Mutational analysis of a nanobody against an Aha1-like domain

A leucine in a loop of the target stands out at this site, because all three CDRs of the starting nanobody (VHH) touch it. The target is an Activator of Hsp90 ATPase homologue 1/2-like C-terminal domain-containing protein from Armatimonadota, and the sequence may cover just one domain. The structures and binding effects described here, however reasonable they look, are computed and have not been measured.

Target sequence: MPAGKVIEIEREFQAPRELVFRAWTEEKHLMKWLCPKDFEVLFVTIDLRVGGSWRSGMKSPLGVTYVMRGIYIEIAYPQRLVFTHQWEDNTQPGHEPGHETLINVTLADLGERTKMRFKVSGLTTDESRDGQAQGWSEAFGNLEASLLREQELR

Starting nanobody: DVQLVESGGGLVQPGGSLRLSCAASGRTFSSAIMGWFRQAPGKEREFVVAIDSFGGTADAVSLEGRFTISRDNAKNTVYLQINSLRPEDTAVYYCASATSASGKVVDLPSSMDYWGQGTLVTVSS

A model of the two together, with the target as the first chain:
């Protein structure tokens, strides 16, 4: 059993977990948050079923495009989403293009709030782990803002 | 605070190559956009090349790809490889970083938050 490197992030959101789950599984929501700070989401395409694929693209402030993709492994509304993740090309030094990792998202119900546990496993270097952890943490800031806006419209 | 210290400048022959280094301190290096700018005597500081937090790069088209940026996040260091040096490349070269780009144009000096003191490159004529 190889000792893969792991990202673990816990975050609370001021939203019911059903809304948080939808934010992870609907293209219109993902378009609003699935990128690091100062990046722009370009597209999100989802076939939301076990064995279905997902793909998303984002653009950095330098105009560089990064594309991610993967396959859904488990979809358990509203508490659990498991999917694979990989980068499509070799434009990201310190990341292993084509290397597949596993992402596990669990959502605990805290009433009108949600505790999310986010885990990435199968990373190979400290640099890739640390860089991806930073990117995900920044994306979760965007997610928090998006969830607050959604609730203000209700 | 972020501190940036360039090194590696000097006198070189036309057609030669030179590698500049920029040592960064501060907790935000790995998430920052890092860039190189240069200023020739009597001219405005101009964009050379930049690298984003994921390693993607953008360079000034007029420089014909002769300038290559790379980063080593483990060493908090950015490099500038300069190839096929010409007398007009003579300038003070500056390392710069931006920790907030807002999705805007980062090839302007005003978009950078921190600057090094510069290192002089002189290409003999």

Numbering is sequential along each chain and follows no antibody scheme. The leucine is target L62, which meets binder I33, A50, D52 and V106. Nearby lie target Y66, on a strand, and a loop running from P36 to F39. Each mutant is built on and compared with the template, meaning the best design up to that point.

(1) F54I, in CDR2, gives a predicted gain. The phenylalanine lies against target P36, F39, M58, Y66, W87 and Q92, whereas the isoleucine keeps only P36, F39 and Y66 and adds a backbone hydrogen bond to target H95. Binder D52 now reaches target F39, and binder T57 bonds to target Q92 through both backbone and side chain, although binder S102 loses its backbone bond to target D38. A smaller hydrophobic side chain may let CDR2 settle more closely against this largely aromatic patch. F54I is carried into the template.

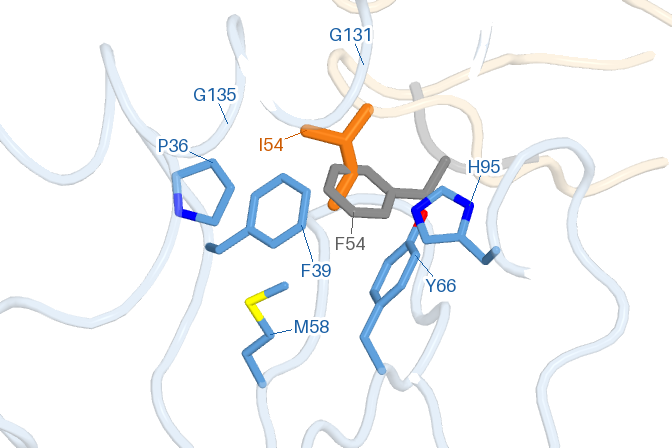
F54I among target P36, F39, M58, Y66 and H95, with the old side chain in gray, the new one in orange and target residues in blue. Here and below, any dashes link polar atoms that lie close in one sampled model; the description keeps to bonds found in a majority of the models.

(2) T99V/K104V, in CDR3, leaves predicted binding about the same. Binder position 99 bonds to target K37 through its backbone, which valine does as well as threonine. Binder K104 only grazes target P61, while V104 rests against target K59 and G63. Binder A101 gains contact with target D38, and binder T57 loses its side-chain bond to target Q92. These changes bring no net benefit, and neither mutation is kept.

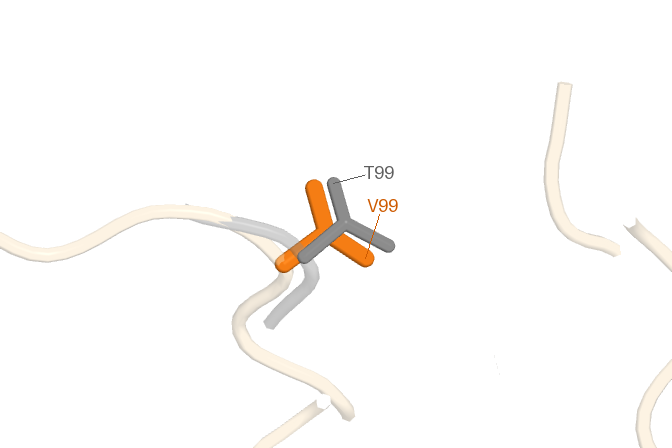
T99V, with no target residue near enough to be drawn.

(3) I51L/S100N also makes no appreciable difference to the prediction. Binder position 51 only brushes target L62, and position 100 only brushes target K37 and D38, both before and after mutation. Binder A101 again picks up contact with target D38. Both substitutions are conservative and peripheral, which probably explains their tolerance. The template stays as it is.

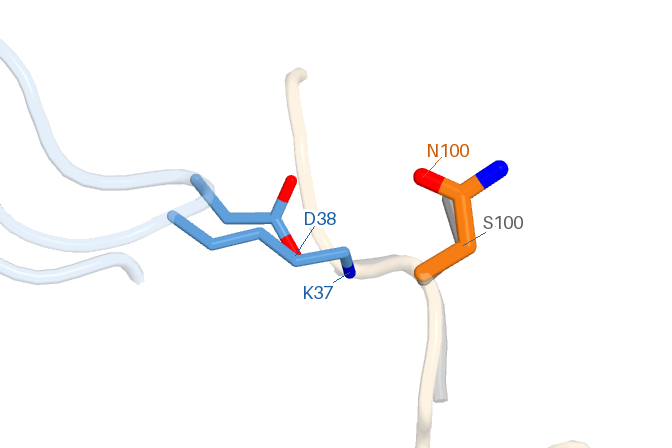
S100N beside target K37 and D38.

(4) D52W/V106M is predicted to bind far worse. In the template, binder D52 lies against target F39, S60 and L62 and hydrogen-bonds to S60 and Y66, while binder V106 touches L62. The mutant cannot be placed reliably on the target. Tryptophan is much larger than aspartate and lacks a carboxylate to accept bonds from the serine and tyrosine hydroxyls. That is a likely cause, though V106M may contribute, and the pair is dropped.

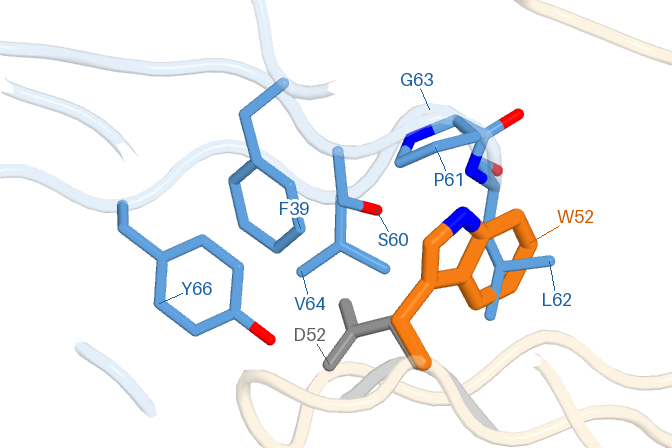
D52W near target F39, S60, L62 and Y66, with the mutant laid onto the template's pose.

(5) A32S, in CDR1, is expected to be neutral. Neither alanine nor serine makes lasting contact with the target here, so the added hydroxyl has no evident partner across the interface. The side-chain bond from binder T57 to target Q92 disappears, suggesting that it matters little by itself. A32S is not adopted.

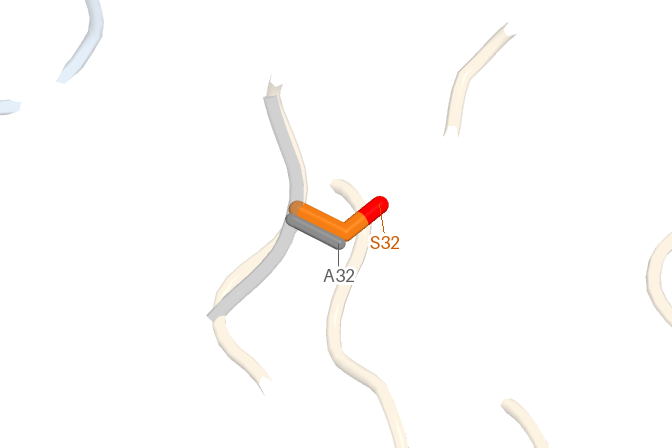
A32S, with no target residue within drawing range.

(6) D52S/I54H produces a large predicted loss. The template uses binder D52 to bond with target S60 and Y66, and binder I54 to cover target P36, F39 and Y66. No dependable binding arrangement emerges for the mutant. Serine may be too short to span both hydroxyls, and histidine brings a polar ring to a hydrophobic patch. Either could be responsible, and both are discarded.

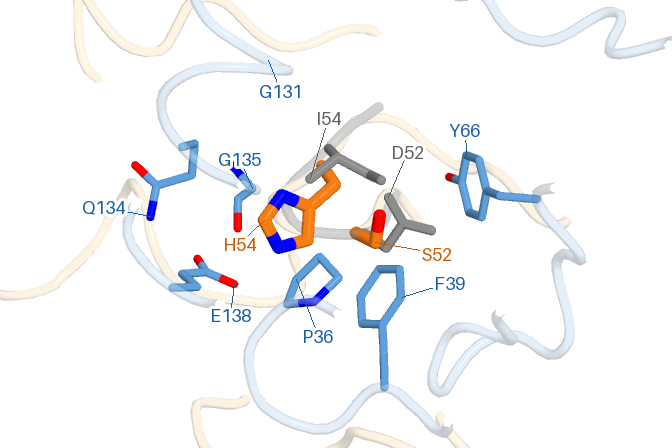
D52S/I54H near target P36, F39 and Y66, with the mutant superimposed on the template's pose.

(7) I54W/G56W is expected to hurt severely. Binder I54 and G56 both meet target Y66 in the template, the first with its side chain and the second through a backbone hydrogen bond. The mutant's position on the target is uncertain, so its contacts cannot be read. Two indole rings plausibly overcrowd this short stretch of CDR2, and the template is retained.

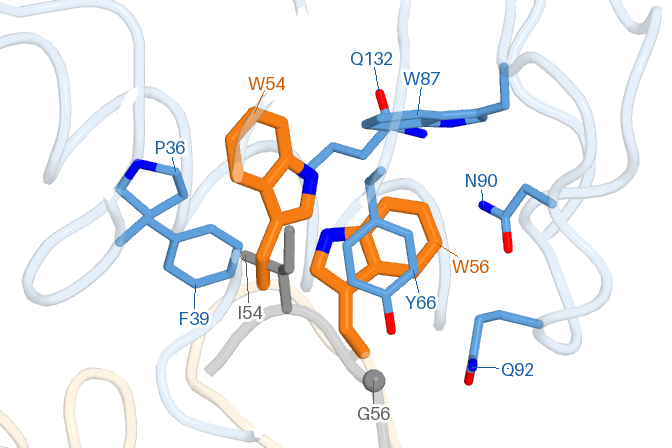
I54W/G56W with target P36, F39, Y66, W87 and Q92.

(8) For S30R/G56E, the result is another large predicted loss. In the template, binder S30 in CDR1 touches Q134 on a target helix, and binder G56 makes its backbone bond to target Y66. The mutant has no well-defined placement. Both mutations put a long, charged side chain where there was little or none. Glycine also allows backbone angles that are costly for other residues, which this turn may need. Neither mutation is kept.

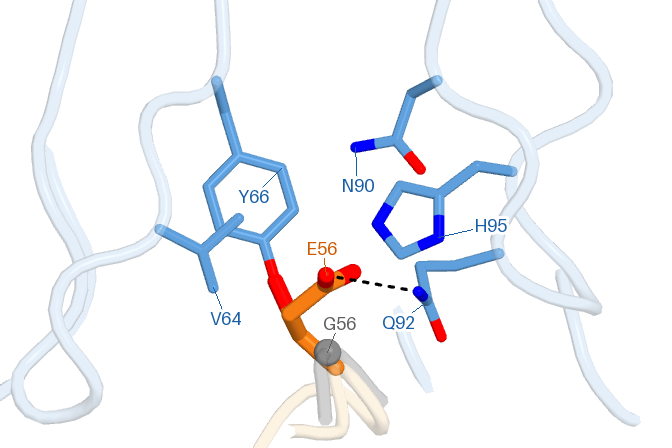
G56E near target V64, Y66, N90, Q92 and H95.

(9) A50F/G56E is likewise predicted to bind far worse. The methyl group of binder A50 sits against target L62 in the template, where a phenyl ring may not fit. Once more the mutant finds no reliable orientation. G56E is shared with the previous mutant, which casts suspicion on position 56 and leaves the effect of A50F unresolved. The template is unchanged.

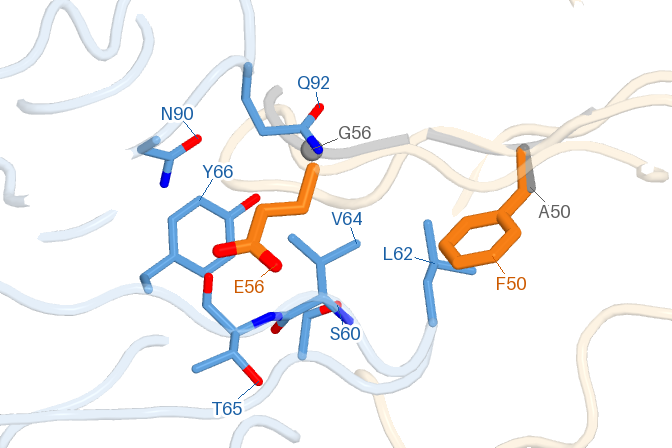
A50F/G56E near target S60, L62, V64 and Y66, with the mutant laid onto the template's pose.

(10) S53H/G56Q carries a large predicted loss. In the template, binder S53 hydrogen-bonds to E138 on the target helix, and the bulkier histidine may be unable to reproduce that geometry. The modelled complex is too uncertain to show whether it does. Glutamine at binder position 56 is uncharged, so if this position is at fault, charge alone is unlikely to be the reason. The pair is set aside.

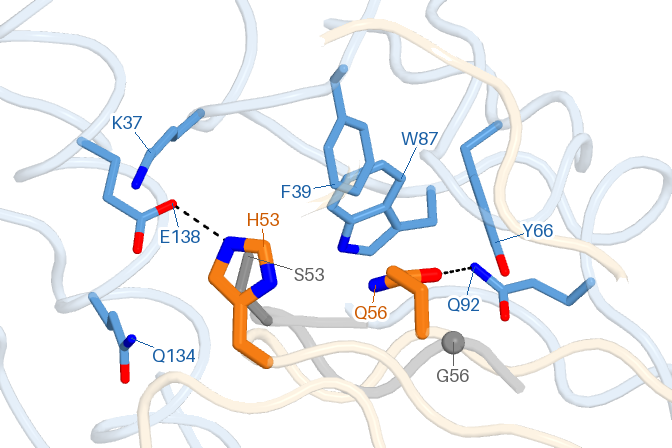
S53H/G56Q with target K37, F39, Y66, Q92 and E138.

(11) G56A/S102V is predicted to bind much worse. Here the contacts can be read: binder A56 keeps the backbone bond to target Y66 and adds packing against target V64 and Y66, and binder A58 comes against target L62. Binder position 102 largely withdraws from target D38 on becoming valine. These contacts do not explain so large a loss. Backbone strain at position 56 would fit every substitution tried there, but that glycine has not been mutated alone. Neither change is carried forward.

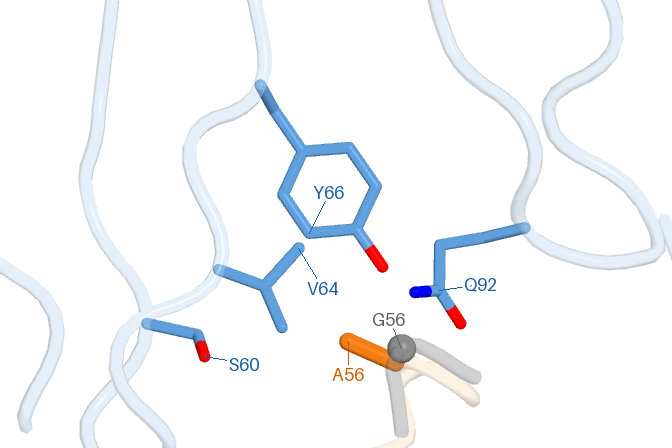
G56A beside target S60, V64, Y66 and Q92.

(12) D52V/A101K is expected to hurt greatly. Valine cannot make the side-chain bonds that binder D52 forms with target S60 and Y66. Binder A101, which bonds to target D38 through its backbone and touches target P61, may have too little room for a lysine. The mutant yields no trustworthy complex, as with the earlier replacements of D52, and it is rejected.

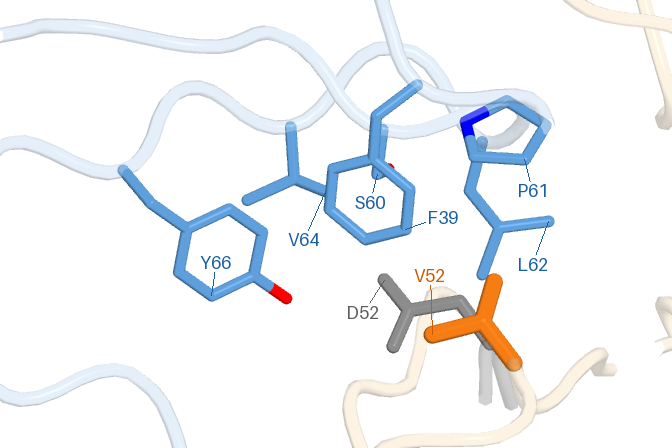
D52V among target F39, S60, L62 and Y66.

(13) With S102A, predicted binding is essentially unchanged. Alanine lies against target D38 just as the binder's serine does, so the hydroxyl appears dispensable. This does not clear S102V in mutant 11, since a branched side chain may behave differently. The template keeps its serine.

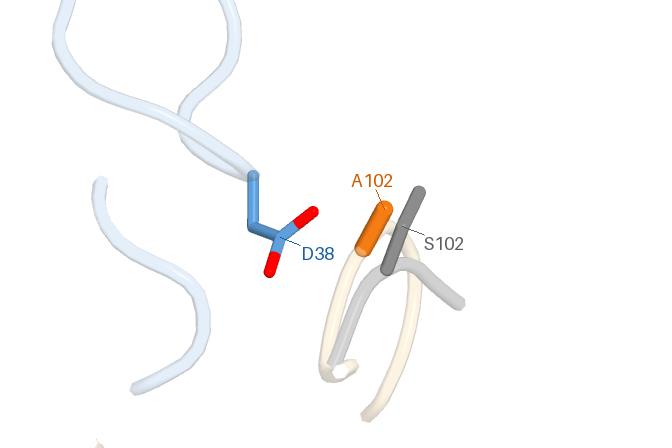
S102A next to target D38.

(14) K104V/P109L, in CDR3, is predicted to bind better. Binder V104 again exchanges the lysine's faint contact with target P61 for packing on target K59 and G63, while position 109 has no persistent target contact as either proline or leucine. Binder V105 now makes a backbone-to-backbone hydrogen bond with target P61, and binder L108 takes over from V106 against target L62. Binder T57 loses its side-chain bond to target Q92. K104V brought no predicted gain alongside T99V, so removing the proline may be what lets CDR3 rearrange, although P109L is not tested alone. Both mutations enter the template.

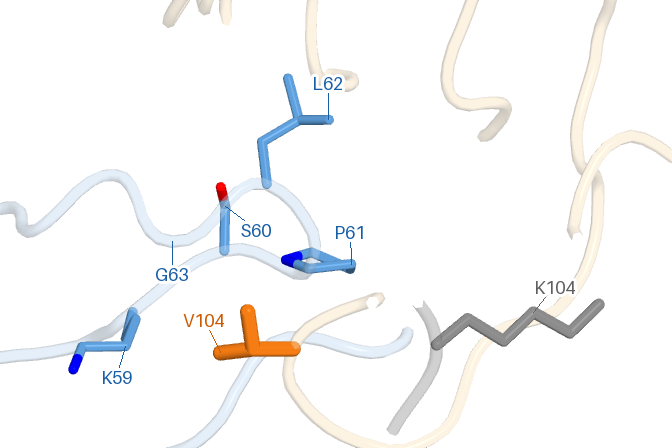
K104V near target K59, P61 and G63, with the previous binder laid onto the new pose.

(15) T28S/A58K is expected to help. Binder position 28 makes no stable contact before or after. Binder A58 scarcely reaches target L62, whereas K58 lies against it, presumably using the hydrocarbon part of the lysine. Binder T57 also regains its side-chain bond to target Q92. The contacts point to A58K as the likelier contributor, but the two mutations are not separated, and both join the template.

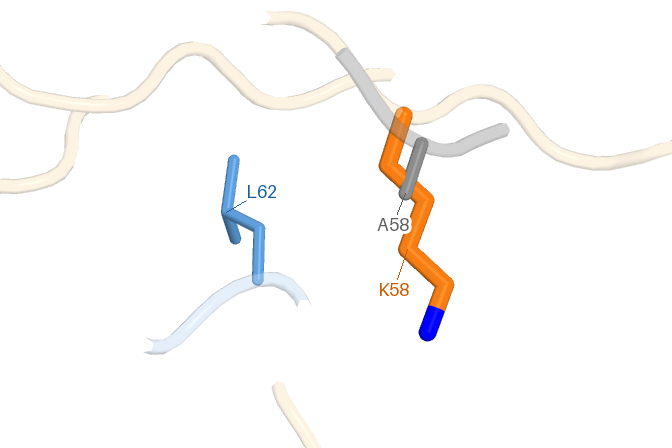
A58K beside target L62.

(16) D52I/I54W results in a large predicted loss. Binder I52 still touches target F39 and L62 but lacks the aspartate's bonds to target S60 and Y66. Binder W54 extends beyond the isoleucine's contacts to target M58, W87 and Q92, much as the original phenylalanine does, and bonds to Q92 through its backbone. Binder K58 gains a bond to the backbone of target L62, and binder A101 touches target D38. However, binder G56 loses its bond to target Y66, and binder T57 loses both its side-chain and backbone bonds to Q92. Wider packing apparently cannot compensate for the disrupted CDR2 hydrogen bonds, and the template stands.

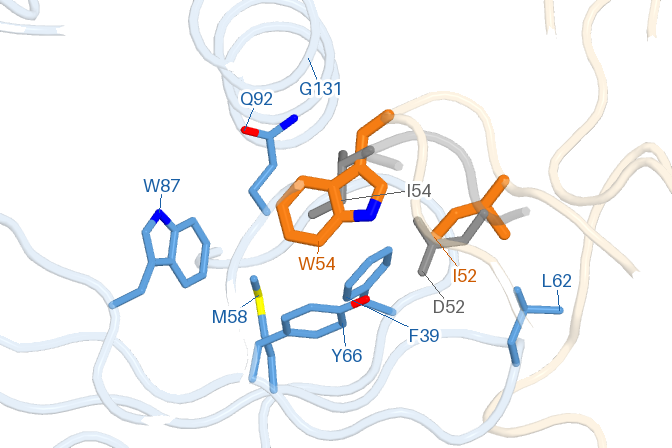
D52I/I54W with target F39, M58, L62, Y66, W87 and Q92.

The best design overall is mutant 15, which carries T28S/F54I/A58K/K104V/P109L. It is predicted to bind far better than the starting nanobody, and its modelled interface is well defined.

Final nanobody: DVQLVESGGGLVQPGGSLRLSCAASGRSFSSAIMGWFRQAPGKEREFVVAIDSIGGTKDAVSLEGRFTISRDNAKNTVYLQINSLRPEDTAVYYCASATSASGVVVDLLSSMDYWGQGTLVTVSS

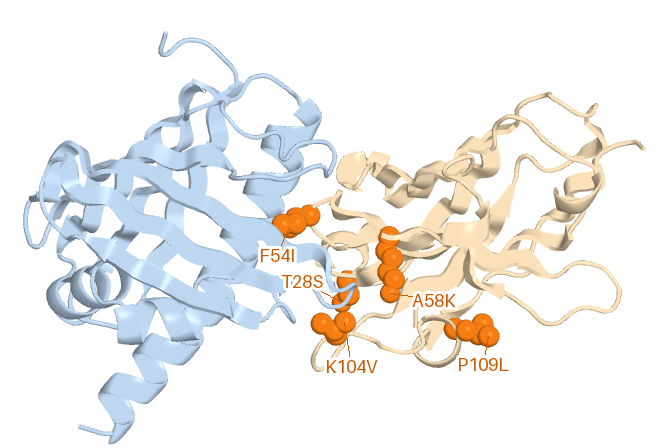
The whole final complex, with the target in pale blue, the binder in pale orange and the side chains that differ from the start as orange spheres.

For this target, the predictions favor a compact CDR2 that preserves its hydrogen bonds. Binder D52 bonds to target S60 and Y66, G56 to Y66, and T57 to Q92. At binder position 54, a medium-sized aliphatic side chain is preferred over phenylalanine against target P36, F39 and Y66. Target L62 is best surrounded by nonpolar surface, supplied by binder I33, A50, L108 and probably the stem of K58. CDR3 holds target K37, D38 and P61 through the backbones of binder T99, A101 and V105, with V104 packing against target K59 and G63.

The predictions argue against replacing binder D52 or G56, and against a large ring at position 54. Every mutant that alters D52 or G56 shows a large predicted loss, although each also carries a second mutation. Conservative changes at binder positions 32, 51, 100 and 102 are predicted to be tolerated but to offer no advantage.